Scientist: The target is a probable type II DNA modification enzyme from Vagococcus, possibly just one domain of it: MMTKILENEWAYQKYFVMAHSQKEYLYIRQLFSTTNENLEEEFKEAILHAEQTPPTKGSLTNAYQHVWGYFKKCATSEEKEKFQALLNSLPLDEEDIRSFCQNLSIKYDKKYLLQSRILFPK

The starting binder is a nanobody, numbered sequentially along its chain: EVQLVESGGGLVQPGGSLRLSCTASGMGSGFKIMGWYRQAPGNQRELAATISLTGRTFYADSVKGRFTISRDKNTVYLQMNSLKPEDTAVYYCHLFNSPPGEEDYDYWGQGTQVTVSS

Predicted complex (target, then binder):
Amino acid sequence: MMTKILENEWAYQKYFVMAHSQKEYLYIRQLFSTTNENLEEEFKEAILHAEQTPPTKGSLTNAYQHVWGYFKKCATSEEKEKFQALLNSLPLDEEDIRSFCQNLSIKYDKKYLLQSRILFPK
Amino acid sequence: EVQLVESGGGLVQPGGSLRLSCTASGMGSGFKIMGWYRQAPGNQRELAATISLTGRTFYADSVKGRFTISRDKNTVYLQMNSLKPEDTAVYYCHLFNSPPGEEDYDYWGQGTQVTVSS
């Protein structure tokens, strides 16, 4: 039960953590791939550290490219062009790419993204 | 084997309330979202509300403030208040399962009719 709860929490946090720190993203991914008695504590500490790490153009680009993967098969050419333009403008105006991806998630009913911190923080 | 058992539909006057329930069994590992979709005659099936295993919710704008999704273990509920004729639809329980390293799966209940009419 605890492991399933933490896995669901990681799904919520995943792209948010990636947007802040590839290092923390890889660390957390490794926590879930190995046996770890302190999984919950280490997971929570890593999330906190990611929250304190300012995003960069690189980390934001990486995260939003992964988010875009959910739209690749359904998006129009116009949506793809807009995504590329917004991606190229990072780190400036992250609110614009976030809003665009929020709208696409709703338009295309992307269930994973509707429950993802990077787009729909709770 | 995943099974979704739903109930609670019916006929109600505008302004009334209904409570839908759905019990899920046979769920595996992975990321799990449960929720309710609805389909009115002649329309596409649309999202009404979702809830994650950890209690995080998302609502369609058309139901926000009037519908409340909640869960108790493997049962999800949709409390529908201030019902309007526009809410008339077949309501489907939905489970989204995203197992690690595998394809995503959608599971659907049989549907329960909600009719809002004076």

Where do they meet?

Colleague: On a mostly helical surface. The binder's CDR1 and CDR2 cover target residues from K4 to Y12, and CDR2 also reaches I106, L114, Q115, F120 and K122. CDR3 lies against the target's K111 and Y112, while framework Y37 hydrogen-bonds to its D109. Every structure and effect here is computed, with no experimental confirmation.

Scientist: In CDR2, T57 makes a backbone hydrogen bond to the target's K122. Does T57D undermine what the design already does well?

Colleague: No, it keeps pace in the predictions, and the parent stays. Aspartate keeps that bond and adds a salt bridge to K122, perhaps too exposed to water to matter.

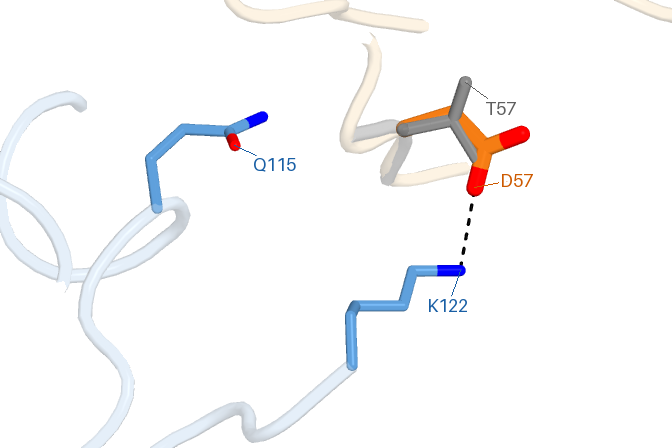
T57D near target Q115 and K122, with the old side chain gray, the new one orange and the target's residues blue. Dashes in these pictures mark polar contacts in a single prediction; the discussion ignores those that don't recur across predictions.

Scientist: K32 in CDR1 sits near the target's like-charged K4 and bonds to N8 through its backbone. R56 in CDR2 salt-bridges to E9, rests against Y12 and K122, and makes a backbone bond to Q115. Does K32Y/R56H weaken the interaction?

Colleague: No, the predicted interaction tightens, and this mutant becomes the parent. Y32 packs against K4, plausibly relieving repulsion. H56 trades the salt bridge for a hydrogen bond and packing with E9, keeping the other contacts. The binder's T54 gains contacts with I5 and E9, while its F31 loses Q115. Neither substitution can take sole credit.

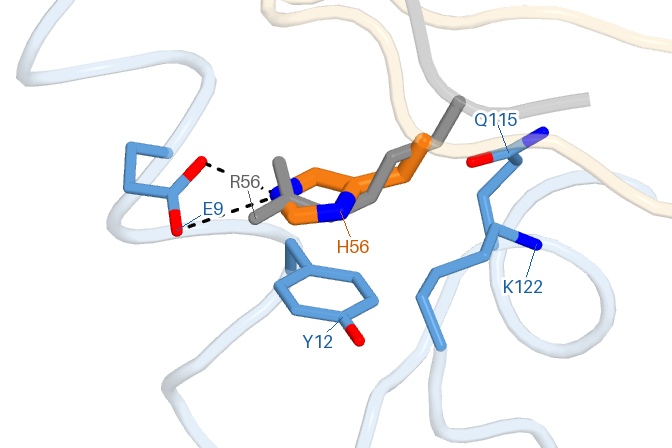
R56H beside target E9, Y12, Q115 and K122.

Scientist: I33 in CDR1 leans on the target's Q115, and T57 only grazes Q115 and K122. Should I33R/T57E count as gaining binding?

Colleague: No, it loses a great deal of predicted binding, with no reliable placement on the target. Since aspartate is tolerated at 57, I suspect the long, charged arginine, but the pair leaves that open.

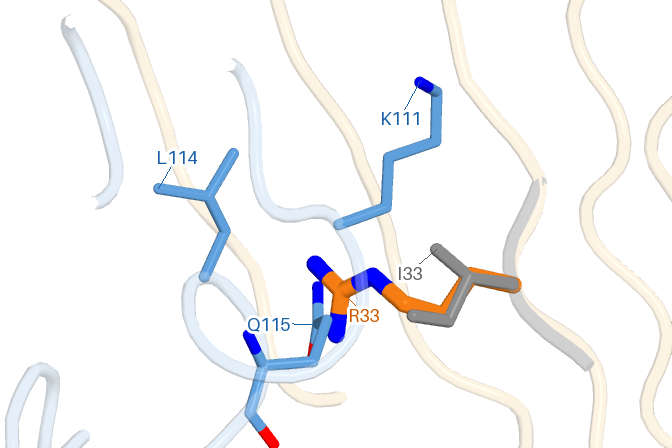
I33R overlaid on the parent's pose, near target K111, L114 and Q115.

Scientist: S98 in CDR3 just brushes the target's Y112. Does S98R undermine the parent?

Colleague: No, it builds on it in the predictions and is carried forward. Arginine packs against Y112 and Y70 and hydrogen-bonds to Y70. Its length and flat, charged tip probably suit tyrosines that serine can hardly reach.

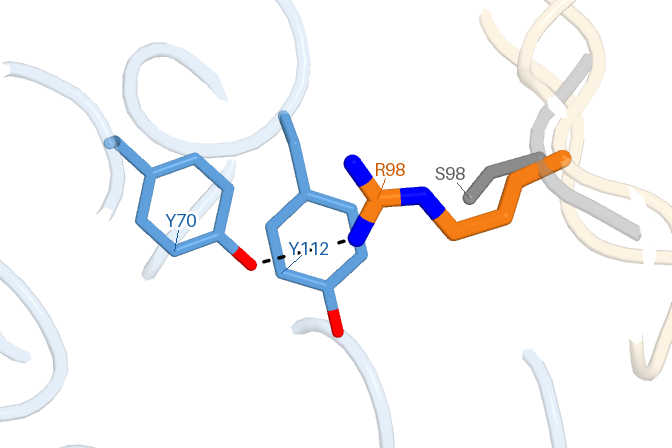
S98R with target Y70 and Y112.

Scientist: L53 in CDR2 rests on the target's K4 and N8, and R98 has those two tyrosines. Does L53Y/R98M weaken the interaction?

Colleague: Yes, the modelled interaction weakens sharply. Y53 keeps its neighbors and adds I5, but M98 retains only Y112. Losing Y70 could explain the drop, as could the bulkier ring at 53.

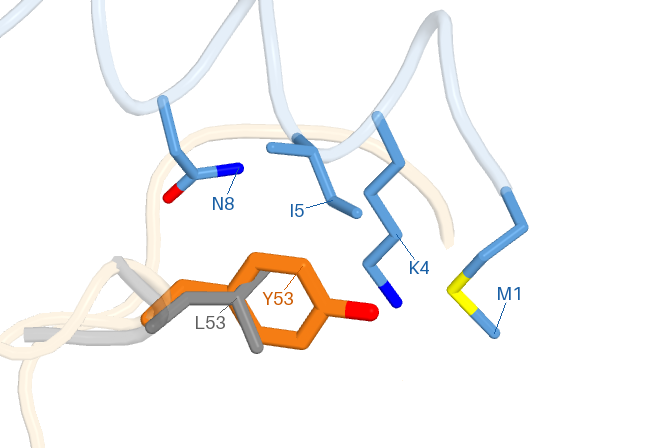
L53Y beside target M1, K4, I5 and N8.

Scientist: Is I33Q/L53T a gain-of-binding mutant? It replaces the isoleucine against the target's Q115 and the leucine against K4 and N8.

Colleague: No, predicted binding falls steeply, and no convincing pose emerges. Two hydrophobic side chains turn polar together, so poorer packing at either could be responsible.

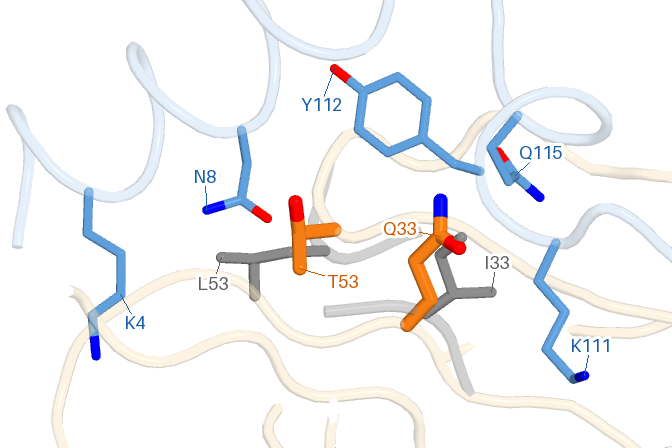
I33Q/L53T overlaid on the parent's pose, near target K4, N8, K111, Y112 and Q115.

Scientist: I33 packs against the target's Q115, while Y105 in CDR3 has no lasting contact. Does I33V/Y105K undercut the parent?

Colleague: No, it is predicted to improve on it and becomes the new parent. The smaller valine still meets Q115, and K105 makes no consistent contact either. The contacts don't explain the gain or show which substitution supplies it.

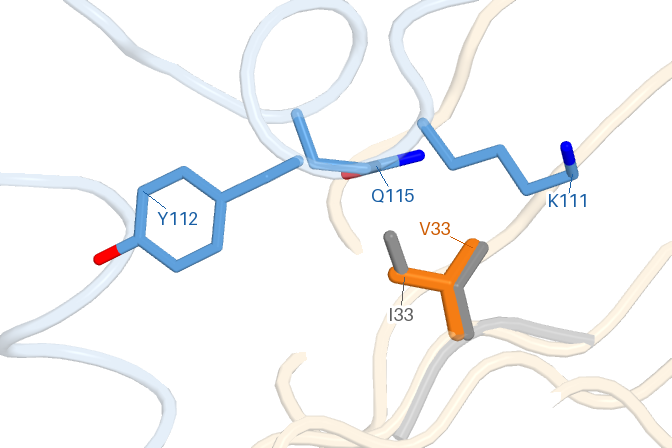
I33V near target K111, Y112 and Q115.

Scientist: F58 in CDR2 sits on the target's hydrophobic I106, L114 and F120. Does F58Y weaken the interaction?

Colleague: No, the computed interaction is essentially unaffected, so F58 stays. Tyrosine covers the same three residues, and the binder's D106 adds packing against K111. The ring apparently does the work, with little use for a hydroxyl.

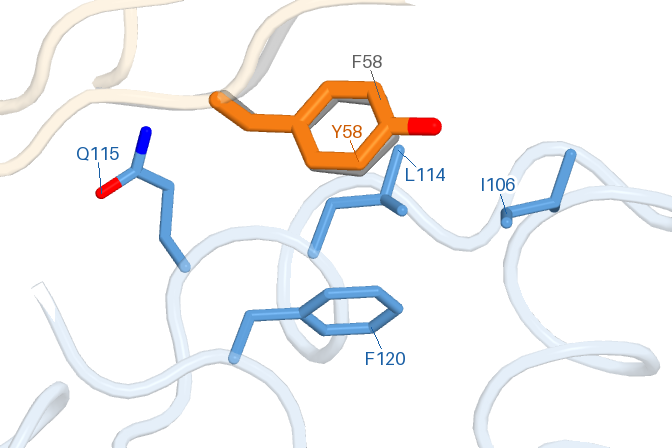
F58Y with target I106, L114, Q115 and F120.

Scientist: The binder's D106, in CDR3, forms a salt bridge with the target's K111, and L53 contacts K4 and N8. Does L53H/D106Y gain binding?

Colleague: No, it is expected to lose heavily, and its position on the target is uncertain. Tyrosine cannot supply the negative charge, and histidine is more polar than leucine. Either might be costly.

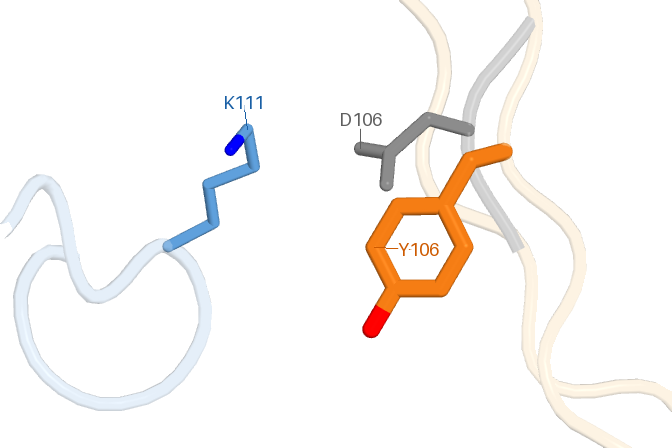
D106Y overlaid on the parent's pose, beside target K111.

Scientist: Does L53Q/F58Y undermine the parent? L53 lies against the target's K4 and N8, and F58 against I106, L114 and F120.

Colleague: Yes, severely in the predictions, and the binder docks differently. Q53 now packs against the target's E45 and bonds to it through the backbone, while Y58 meets its T53 and P54. F58Y alone is neutral, which casts suspicion on the glutamine.

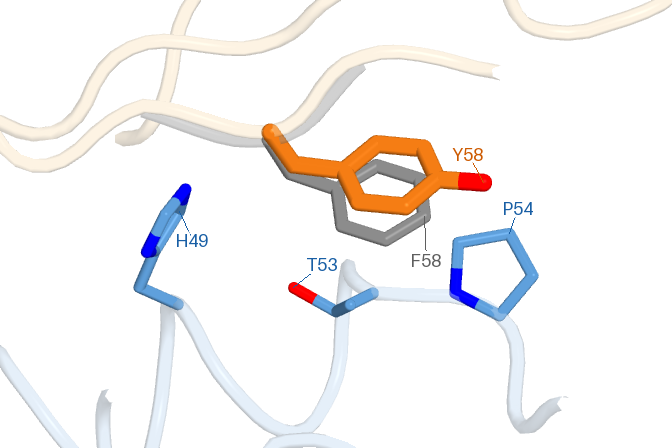
F58Y near target H49, T53 and P54, with the parent laid onto the new pose.

Scientist: Does L53Q by itself, replacing the leucine on K4 and N8, weaken the interaction?

Colleague: Yes, the predicted weakening is large. Glutamine keeps N8 and even hydrogen-bonds to it, but loses K4. This spot seems to want leucine's particular hydrophobic shape, and a new hydrogen bond doesn't compensate.

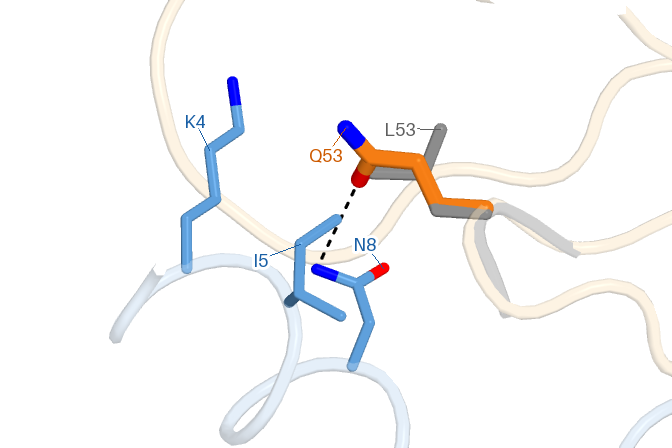
L53Q beside target K4, I5 and N8.

Scientist: F31 in CDR1 nestles against the target's N8, A11 and Y112. Is F31H a gain in binding?

Colleague: No, it loses predicted binding, though less drastically. Histidine keeps A11 and Y112 but drops N8. The binder's T54 also stops packing on N8, while L53 picks up I5. A smaller, more polar ring probably fills the space less well.

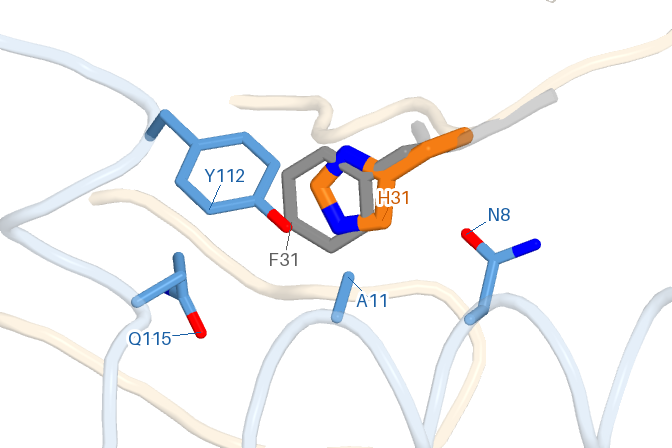
F31H with target N8, A11, Y112 and Q115.

Scientist: H56 engages the target's E9, Y12, Q115 and K122, and D106 pairs with K111. Does H56S/D106E undermine that?

Colleague: Yes, the prediction is much poorer and gives no dependable pose. Serine may be too small to span those neighbors, and glutamate keeps the charge but changes its reach. Their effects can't be separated.

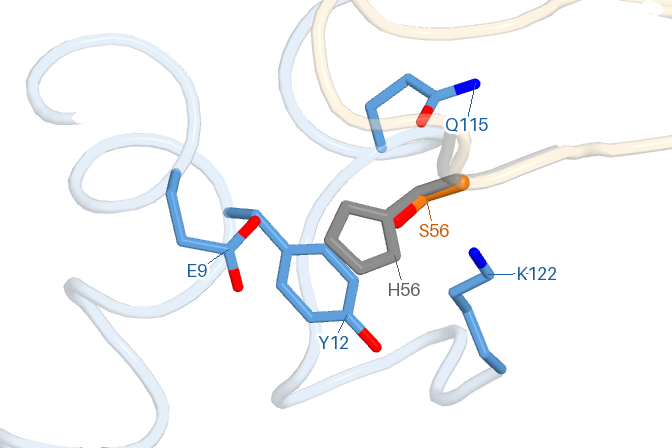
H56S overlaid on the parent's pose, near target E9, Y12, Q115 and K122.

Scientist: T54 in CDR2 fits against the target's I5, N8 and E9, hydrogen-bonding to E9. Does T54H weaken the interaction?

Colleague: Yes, greatly, and the modelled binder shifts to another pose. There H54 hydrogen-bonds to E24 and E45 and packs against Y27, E45 and A46. The ring is probably too bulky for threonine's original niche.

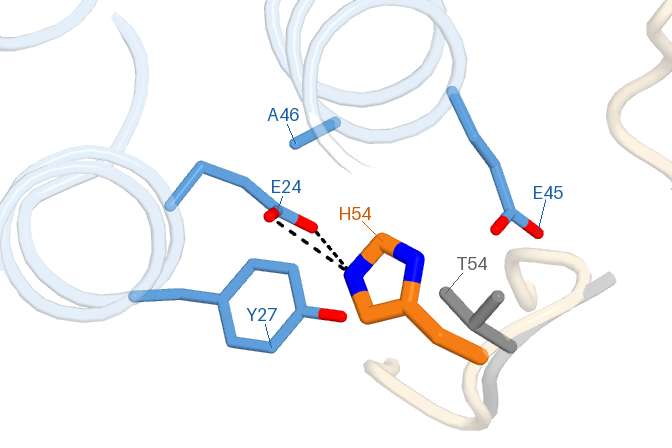
T54H near target E24, Y27, E45 and A46, with the parent laid onto the new pose.

Scientist: Next door, G55 has no regular contact with the target. Should G55D be considered a gain?

Colleague: No, predicted binding is neutral, and the parent is kept. Aspartate finds no steady partner either, which likely explains the indifference.

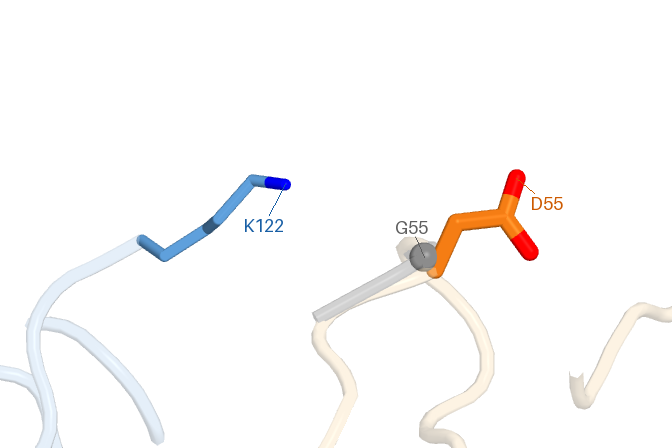
G55D near target K122.

Scientist: T50 in CDR2 hydrogen-bonds to the target's Q115, and R98 bonds to Y70 while packing against it and Y112. Does T50N/R98W undermine the parent?

Colleague: Yes, by a wide predicted margin. N50 preserves the Q115 bond, but W98 keeps only Y112, and the binder's F96 loses its own Y112 contact. As with methionine, losing Y70 is a plausible cause, though neither replacement appears alone.

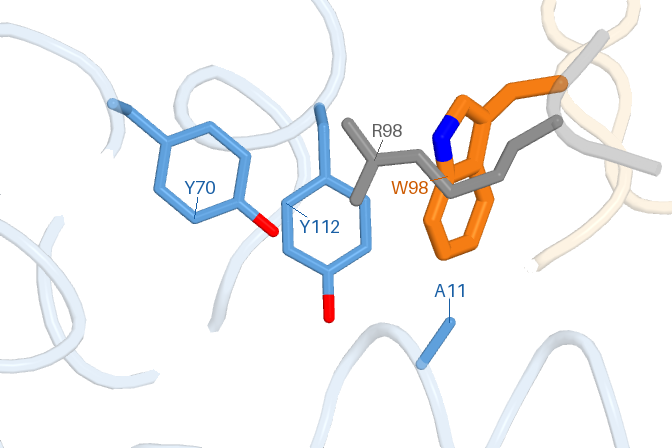
R98W with target A11, Y70 and Y112.

Scientist: Which design comes out best overall?

Colleague: The one carrying K32Y/I33V/R56H/S98R/Y105K, predicted to bind far better than the start, with a confidently modelled interface: EVQLVESGGGLVQPGGSLRLSCTASGMGSGFYVMGWYRQAPGNQRELAATISLTGHTFYADSVKGRFTISRDKNTVYLQMNSLKPEDTAVYYCHLFNRPPGEEDKDYWGQGTQVTVSS

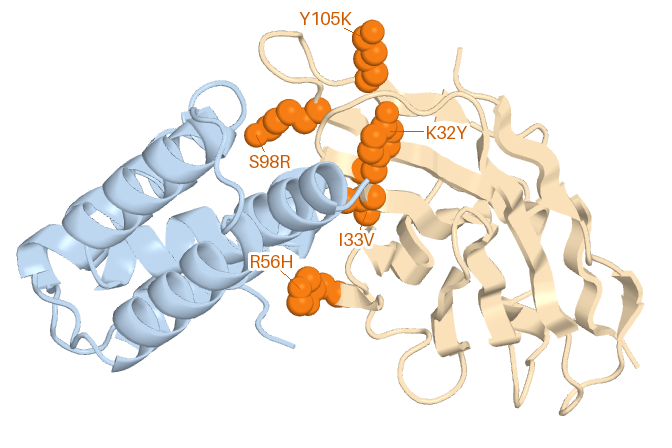
The final complex, with the target pale blue, the binder pale orange and side chains that differ from the start as orange spheres.

Scientist: So what does this target want from a binder?

Colleague: The predictions favor close packing around the target's N8, with phenylalanine at binder position 31, leucine at 53 and a compact threonine at 54 that also bonds to E9. They favor a long hydrogen-bond donor, arginine, at 98 to reach Y70 and Y112. Phenylalanine or tyrosine at 58 suits the hydrophobic patch of I106, L114 and F120.

With less certainty, since these changes come in pairs, they favor tyrosine at 32, histidine at 56, a small hydrophobic residue at 33 and aspartate at 106 opposite K111. The binder's Y37, T50, H94 and F96 complete the contacts along the target's D109 to Q115.

Adding an acid at 55 or 57 brings no predicted benefit. The changes to avoid are polar replacements for F31 or L53, extra bulk at 54, and probably anything at 98 that gives up Y70.